User: The target is a LIM zinc-binding domain-containing protein from Nitrososphaerota, and the binder is a nanobody.

Target: MHIFGKKEIVNCAVCGKELGRYKYKPGEEWGIEGLLCSDCHIEKTKEFMLKKVEAPDICAICGKEITGDSNKPRWQWEMEQGDLLCKSCFEKKDTDYNKKTNFCAVCNGKLSMFYYHPKPAWHIEGNLCRNCWDSKNNNR

Starting binder: EVKLVESGGGLVQPGGSLRLSCAASGFTFEYNPSAWYRQTPGKQRDLVAGGNTRGDTDYGDSVKGRFTISRDNTKNTVYLQMNSLKPEDTAVYYCTANIEVRDEPGMSMKSWGQGTQVTVSS

This is the structural model for those sequences.
Amino acid sequence: MHIFGKKEIVNCAVCGKELGRYKYKPGEEWGIEGLLCSDCHIEKTKEFMLKKVEAPDICAICGKEITGDSNKPRWQWEMEQGDLLCKSCFEKKDTDYNKKTNFCAVCNGKLSMFYYHPKPAWHIEGNLCRNCWDSKNNNR
Amino acid sequence: EVKLVESGGGLVQPGGSLRLSCAASGFTFEYNPSAWYRQTPGKQRDLVAGGNTRGDTDYGDSVKGRFTISRDNTKNTVYLQMNSLKPEDTAVYYCTANIEVRDEPGMSMKSWGQGTQVTVSS
Repeated sequence: MHIFGKKEIVNCAVCGKELGRYKYKPGEEWGIEGLLCSDCHIEKTKEFMLKKVEAPDICAICGKEITGDSNKPRWQWEMEQGDLLCKSCFEKKDTDYNKKTNFCAVCNGKLSMFYYHPKPAWHIEGNLCRNCWDSKNNNR
Repeated sequence: EVKLVESGGGLVQPGGSLRLSCAASGFTFEYNPSAWYRQTPGKQRDLVAGGNTRGDTDYGDSVKGRFTISRDNTKNTVYLQMNSLKPEDTAVYYCTANIEVRDEPGMSMKSWGQGTQVTVSS
């Protein structure tokens, strides 16, 4: 508090009441600009917490509401923290990941502990064994 | 050169605790996912715990709630805290990392430590 500074009058963004010394920032996802009085902040906190509790889980890949059990992505997939998947997207992601990390995209041979990334110009999805990588790189 | 060195294994009574450590050189766990696997003789390696670079973790069903994977980037070390140990937890425990090599050619490498024995015996 500064006796010598100028004071700016600020009103609550919800109810319009002139704000005193204690002014409250809205939550980030509330869509409210400005500052709130304590009563409106409390009311909005309750309102938005109820909306979050009732919100359905949404699949991070297909965007559809998850109606059964939500599936947590495997750690190897490096998806966003908190992402959830429907069963079908989880199974497809799991199958695609295992295919890419276990089998060469060219010869379908089993990959070792080392596997190689195709160059973008080759337009190959997945990974390669060393022999297929070398063959593709040495096109004659 | 990439190295993973496990430590902290040993003999423990049922209900006891152990903390395994995995120190890395040649890469950092900050930028490469890691995991713990275990193996008993004659069986395949089973996932115990995995951790990614974003802080997400995953656990085998038989260890959920008892084991915790963690990482200390200042020591470039991954840990496995094992509580409430049971005889069925007896195994060789392996640290692993999935390493992206940005070189020519670009490649992915899965590296394994030598393993550390954990024995839970009454």

Where do they meet?

Advisor: The binder's CDR1 and CDR2 loops gather around target W75, E78 and E80, while CDR3 pairs backbone to backbone along target M113 to H117. All structures and binding outcomes here are computed rather than measured. Numbering is sequential along each chain.

User: With binder mutations R to N at position 54 and M to T at 107, would binding get stronger?

Advisor: No, it is predicted to weaken greatly. Originally, R54 forms a salt bridge with target E80, and M107 rests against target F114 and Y116. The variant has no reliable pose, so neither mutation can be singled out.

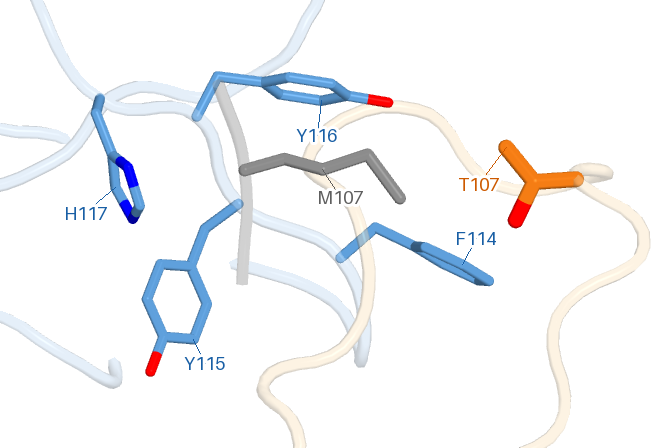
M to T at 107, overlaid on the earlier pose, shows the old side chain gray, the new orange and target F114 to H117 blue. The close-ups each come from a single predicted structure, whose polar contacts are dashed; the description keeps to bonds found in a majority of the models.

User: Characterise T to D at position 53, T to E at 57 and K to L at 110.

Advisor: Very unfavourable: predicted binding suffers, and placement is uncertain. T53 lies near target E78, so added negative charge may be repelled.

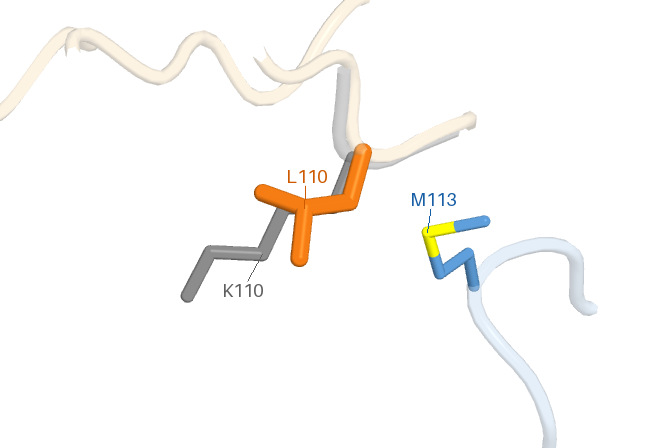
K to L at 110 is overlaid beside target M113.

User: Do G to S at position 106 and M to Y at 107 favour binding?

Advisor: They favour predicted binding, and this variant becomes the incumbent, the design subsequent mutations build on. S106 keeps the backbone hydrogen bond to target H117 and adds packing there. Y107 meets target F114 and Y116, whose rings plausibly suit an aromatic partner. Either mutation could be responsible.

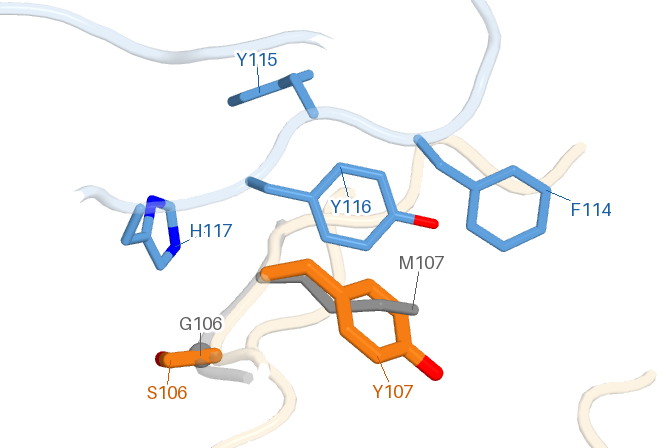
G to S at 106 and M to Y at 107 appear beside target F114 to H117.

User: Are E to G at position 100, S to N at 106 and Y to M at 107 predicted to strengthen or weaken binding?

Advisor: To weaken it greatly, leaving no dependable pose. Binder E100 and S106 both hydrogen-bond to target H117, so disruption there is plausible.

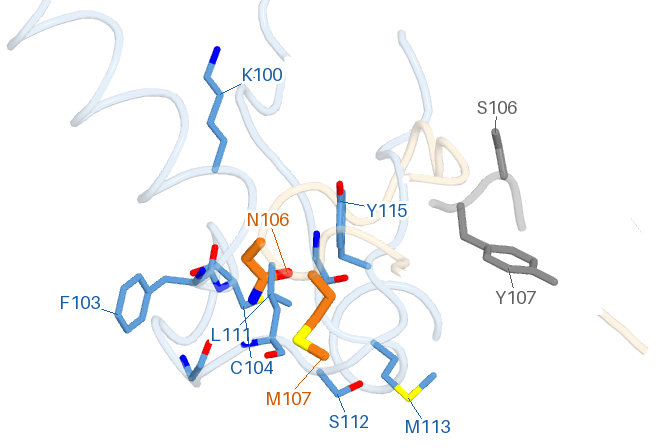
S to N at 106 and Y to M at 107 are overlaid, with target residues including M113 and Y115.

User: Would P to M at position 105 and S to L at 108 strengthen binding?

Advisor: No, predicted binding falls sharply, and the pose is unresolved. P105 nestles against target Y116, R130 and W133, a fit methionine may spoil. Leucine also lacks the hydroxyl that S108 offers target H117.

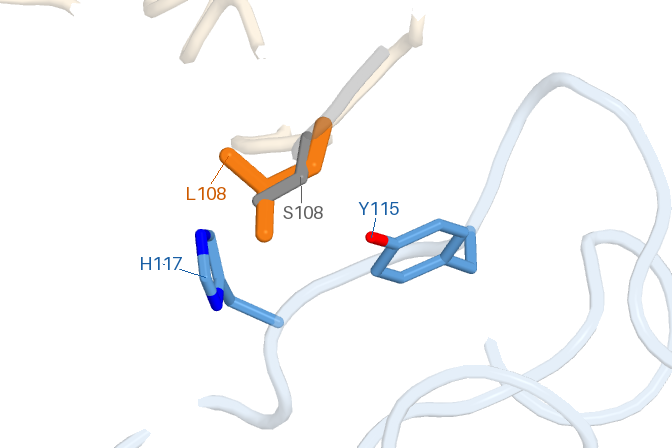
S to L at 108 appears with target Y115 and H117.

User: Characterise T to S at position 53 with Y to L at 107.

Advisor: Neutral: predicted binding is about unchanged, so the incumbent stays. L107 keeps target Y116 but loses F114. Position 53 gives up a marginal contact with target E78, which binder P33 now meets, perhaps compensating.

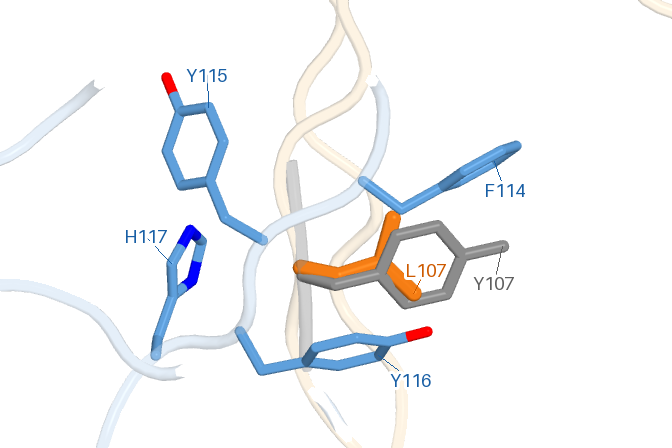
Y to L at 107 appears with target F114 to H117.

User: Comment on S to T at position 34, N to D at 52 and S to T at 106.

Advisor: They strongly disfavour predicted binding, with no trustworthy placement. N52 contacts target W75 and E78, so aspartate might put like charges together.

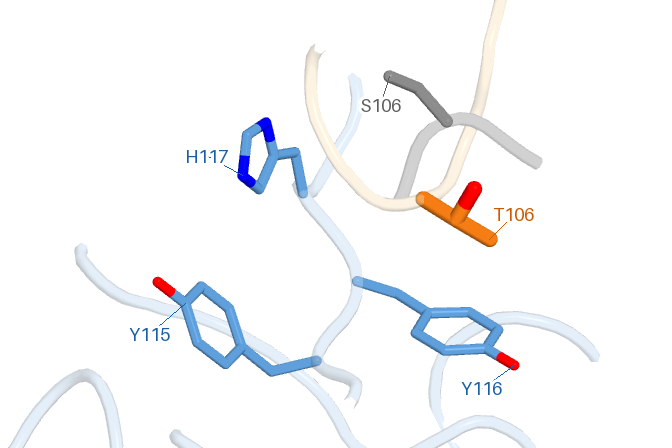
S to T at 106 appears beside target Y115 to H117.

User: Do A to D at position 35, D to A at 56 and M to I at 109 strengthen or weaken binding?

Advisor: Neither; predicted binding stays about level, and the incumbent remains. These positions still touch target W75, Q81 and F114, respectively. New hydrogen bonds to target M79 and Q81 bring no evident net benefit.

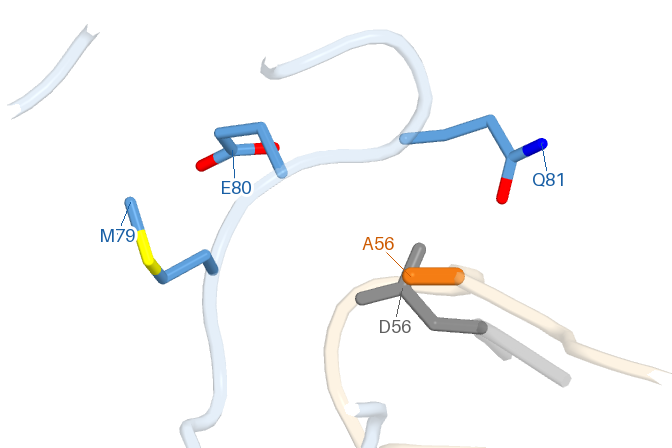
D to A at 56 appears with target M79 to Q81.

User: Would D to S at position 58, P to N at 105 and S to I at 106 strengthen binding?

Advisor: No, it is expected to weaken greatly. D58 lies against target W75, while P105 and S106 meet target Y116 and H117. Both patches may suffer, but the variant cannot be placed reliably.

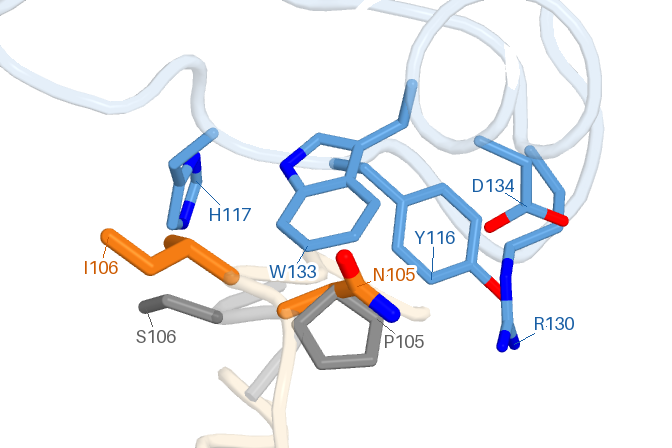
P to N at 105 and S to I at 106 are overlaid near target Y116, H117, R130 and W133.

User: Characterise R to A at position 54 with Y to M at 107.

Advisor: Very unfavourable in the prediction. Alanine loses the salt bridge to target E80 and only grazes Q81. M107 still contacts target F114 and Y116, which points toward the lost charge, although removing the ring may also matter.

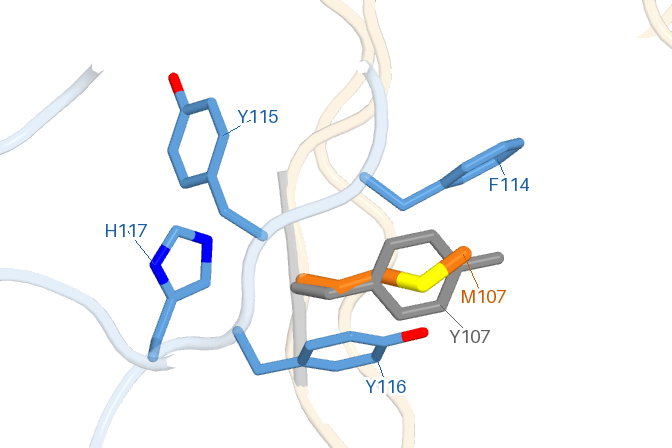
Y to M at 107 appears with target F114 to H117.

User: Do G to D at position 50 and Y to L at 107 favour binding?

Advisor: They disfavour predicted binding. D50 hydrogen-bonds to target W75 and Q76, but binder A35 loses its W75 packing and N52 its hydrogen bond there. L107 again loses target F114, a loss tolerated in an earlier round, so crowding by aspartate seems the likelier cause.

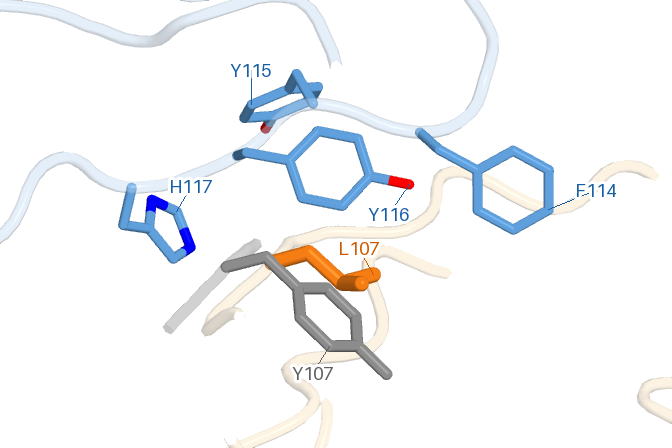
Y to L at 107 is drawn beside target F114 to H117.

User: Are R to S at position 54 and E to D at 100 predicted to strengthen or weaken binding?

Advisor: To weaken it. The salt bridge to target E80 disappears, and D100, probably too short, loses the hydrogen bond to target H117. Binder N52 also loses contacts with target W75 and E78.

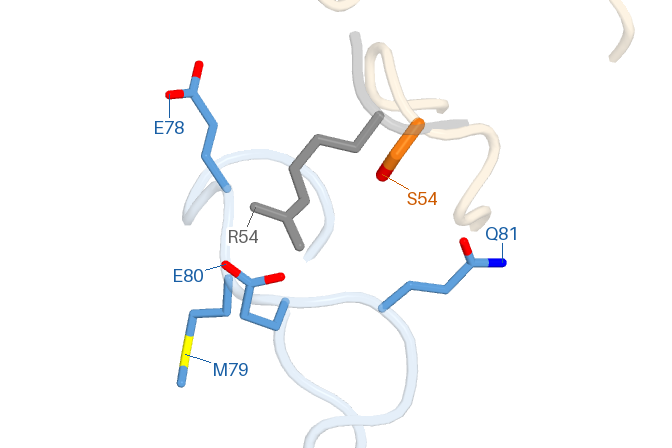
R to S at 54 appears with target E78 to Q81.

User: Would G to Y at position 50 and S to W at 108 strengthen binding?

Advisor: No, modelled binding drops steeply, without a credible pose. Large rings may not fit where these small residues adjoin target W75, Y115 and H117.

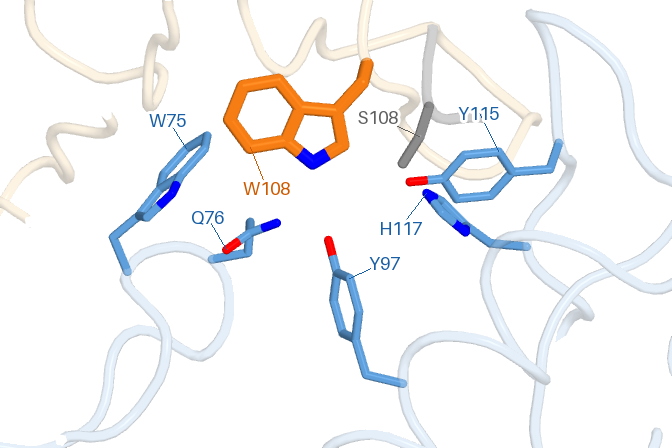
S to W at 108 is overlaid near target W75, Y97, Y115 and H117.

User: Characterise N to W at position 52 with S to T at 108.

Advisor: Favourable: predicted binding improves, making this the incumbent. W52 lies against target P73 and W75, and its hydrogen bond goes to the backbone of R74 instead of W75. T108 retains a hydroxyl and the bonds to target Y115 and H117. Binder Y37 gains contact with W75 as binder D58 loses it. Neither mutation is tested alone.

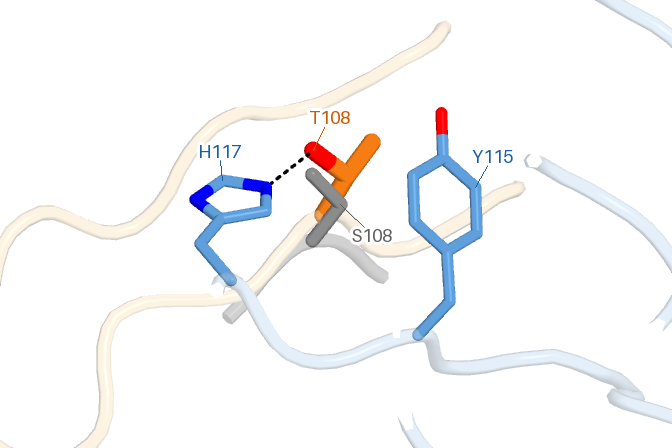
S to T at 108 appears with target Y115 and H117.

User: Comment on E to P at position 104 with Y to M at 107.

Advisor: They strongly disfavour predicted binding. Proline forfeits the salt bridge to target K119 and packing against W133, and binder P105 loses target R130. M107 keeps its aromatic neighbours but may share the blame.

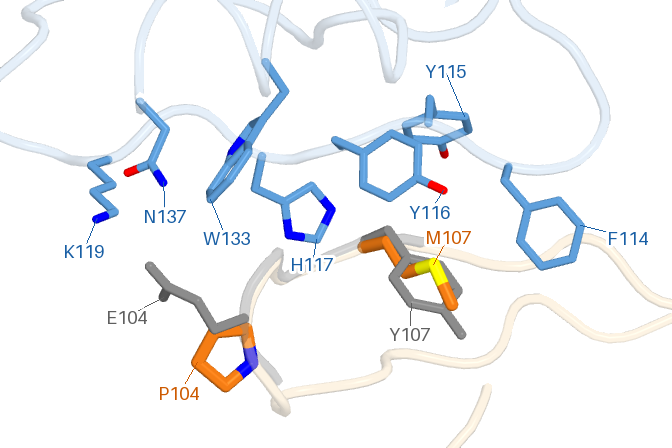
E to P at 104 and Y to M at 107 appear with target F114, Y116, K119 and W133.

User: Do W to T at position 52, D to G at 56 and V to F at 101 strengthen or weaken binding?

Advisor: They are predicted to strengthen it, giving a new incumbent. T52 touches target W75 and E78, binder T53 engages E78, and binder D58 bonds to W75's backbone. That may outweigh G56 losing bonds to target K72 and G82. Position 101 makes no consistent contact before or after, leaving its role unexplained.

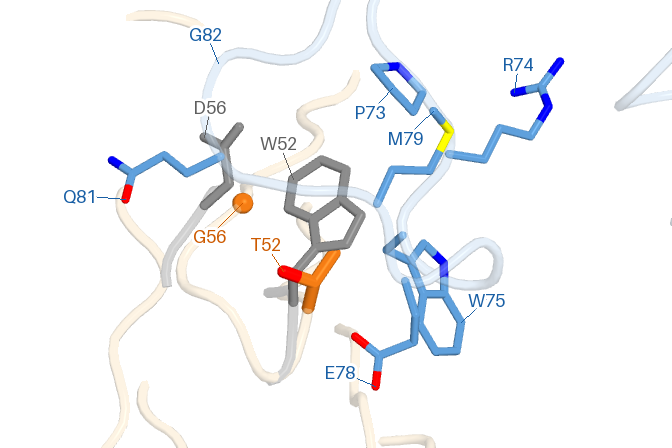
W to T at 52 and D to G at 56 appear with target W75, E78 and Q81.

User: Would G to D at position 50, T to N at 52 and T to S at 108 strengthen binding?

Advisor: No, predicted binding weakens greatly. D50 bonds to target W75, but binder positions 52 and 53 both lose target E78. S108 preserves its contacts, suggesting the trouble lies in CDR2.

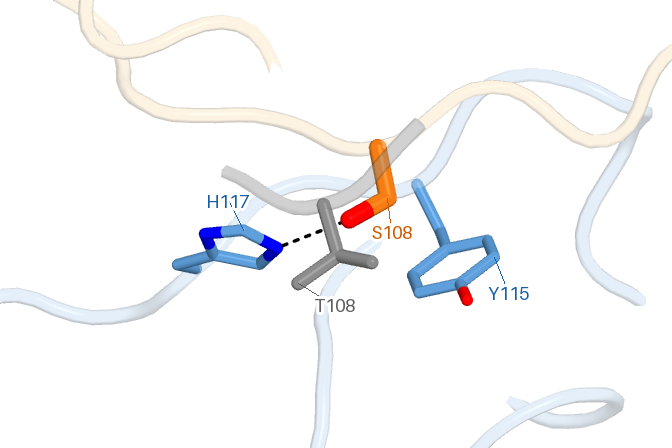
T to S at 108 appears with target Y115 and H117.

User: Which design ranks best overall?

Advisor: The incumbent from round sixteen, predicted to bind far better than the start. It carries T52, G56, F101, S106, Y107 and T108.

Its sequence: EVKLVESGGGLVQPGGSLRLSCAASGFTFEYNPSAWYRQTPGKQRDLVAGGTTRGGTDYGDSVKGRFTISRDNTKNTVYLQMNSLKPEDTAVYYCTANIEFRDEPSYTMKSWGQGTQVTVSS

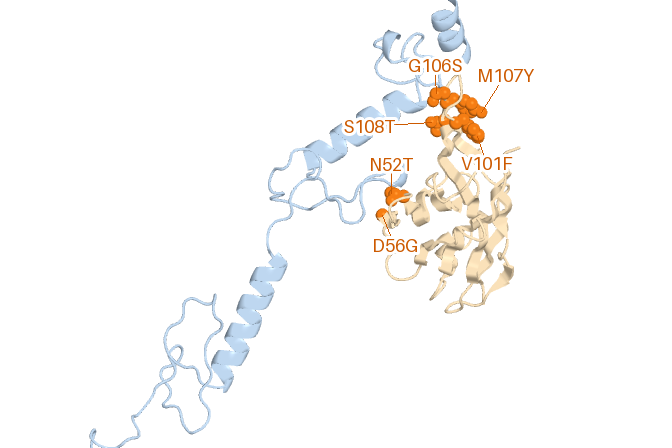
The whole complex shows the target pale blue, the binder pale orange and the mutated side chains as orange spheres.

User: What does this target want from a binder?

Advisor: The predictions favour CDR3 backbone pairing along target M113 to H117. On the binder, that goes with small hydroxyl residues at 106 and 108, tyrosine or perhaps leucine at 107, a hydrophobic residue at 109, proline at 105, and glutamates at 100 and 104 reaching target H117 and K119.

Around target W75, E78 and E80, they favour binder glycine at 50, threonines at 52 and 53, and arginine at 54. They disfavour aspartate at 50, acids near target E78, bulk at 108 and losing the salt bridges to target E80 or K119. Every round combines mutations, so each preference remains an inference.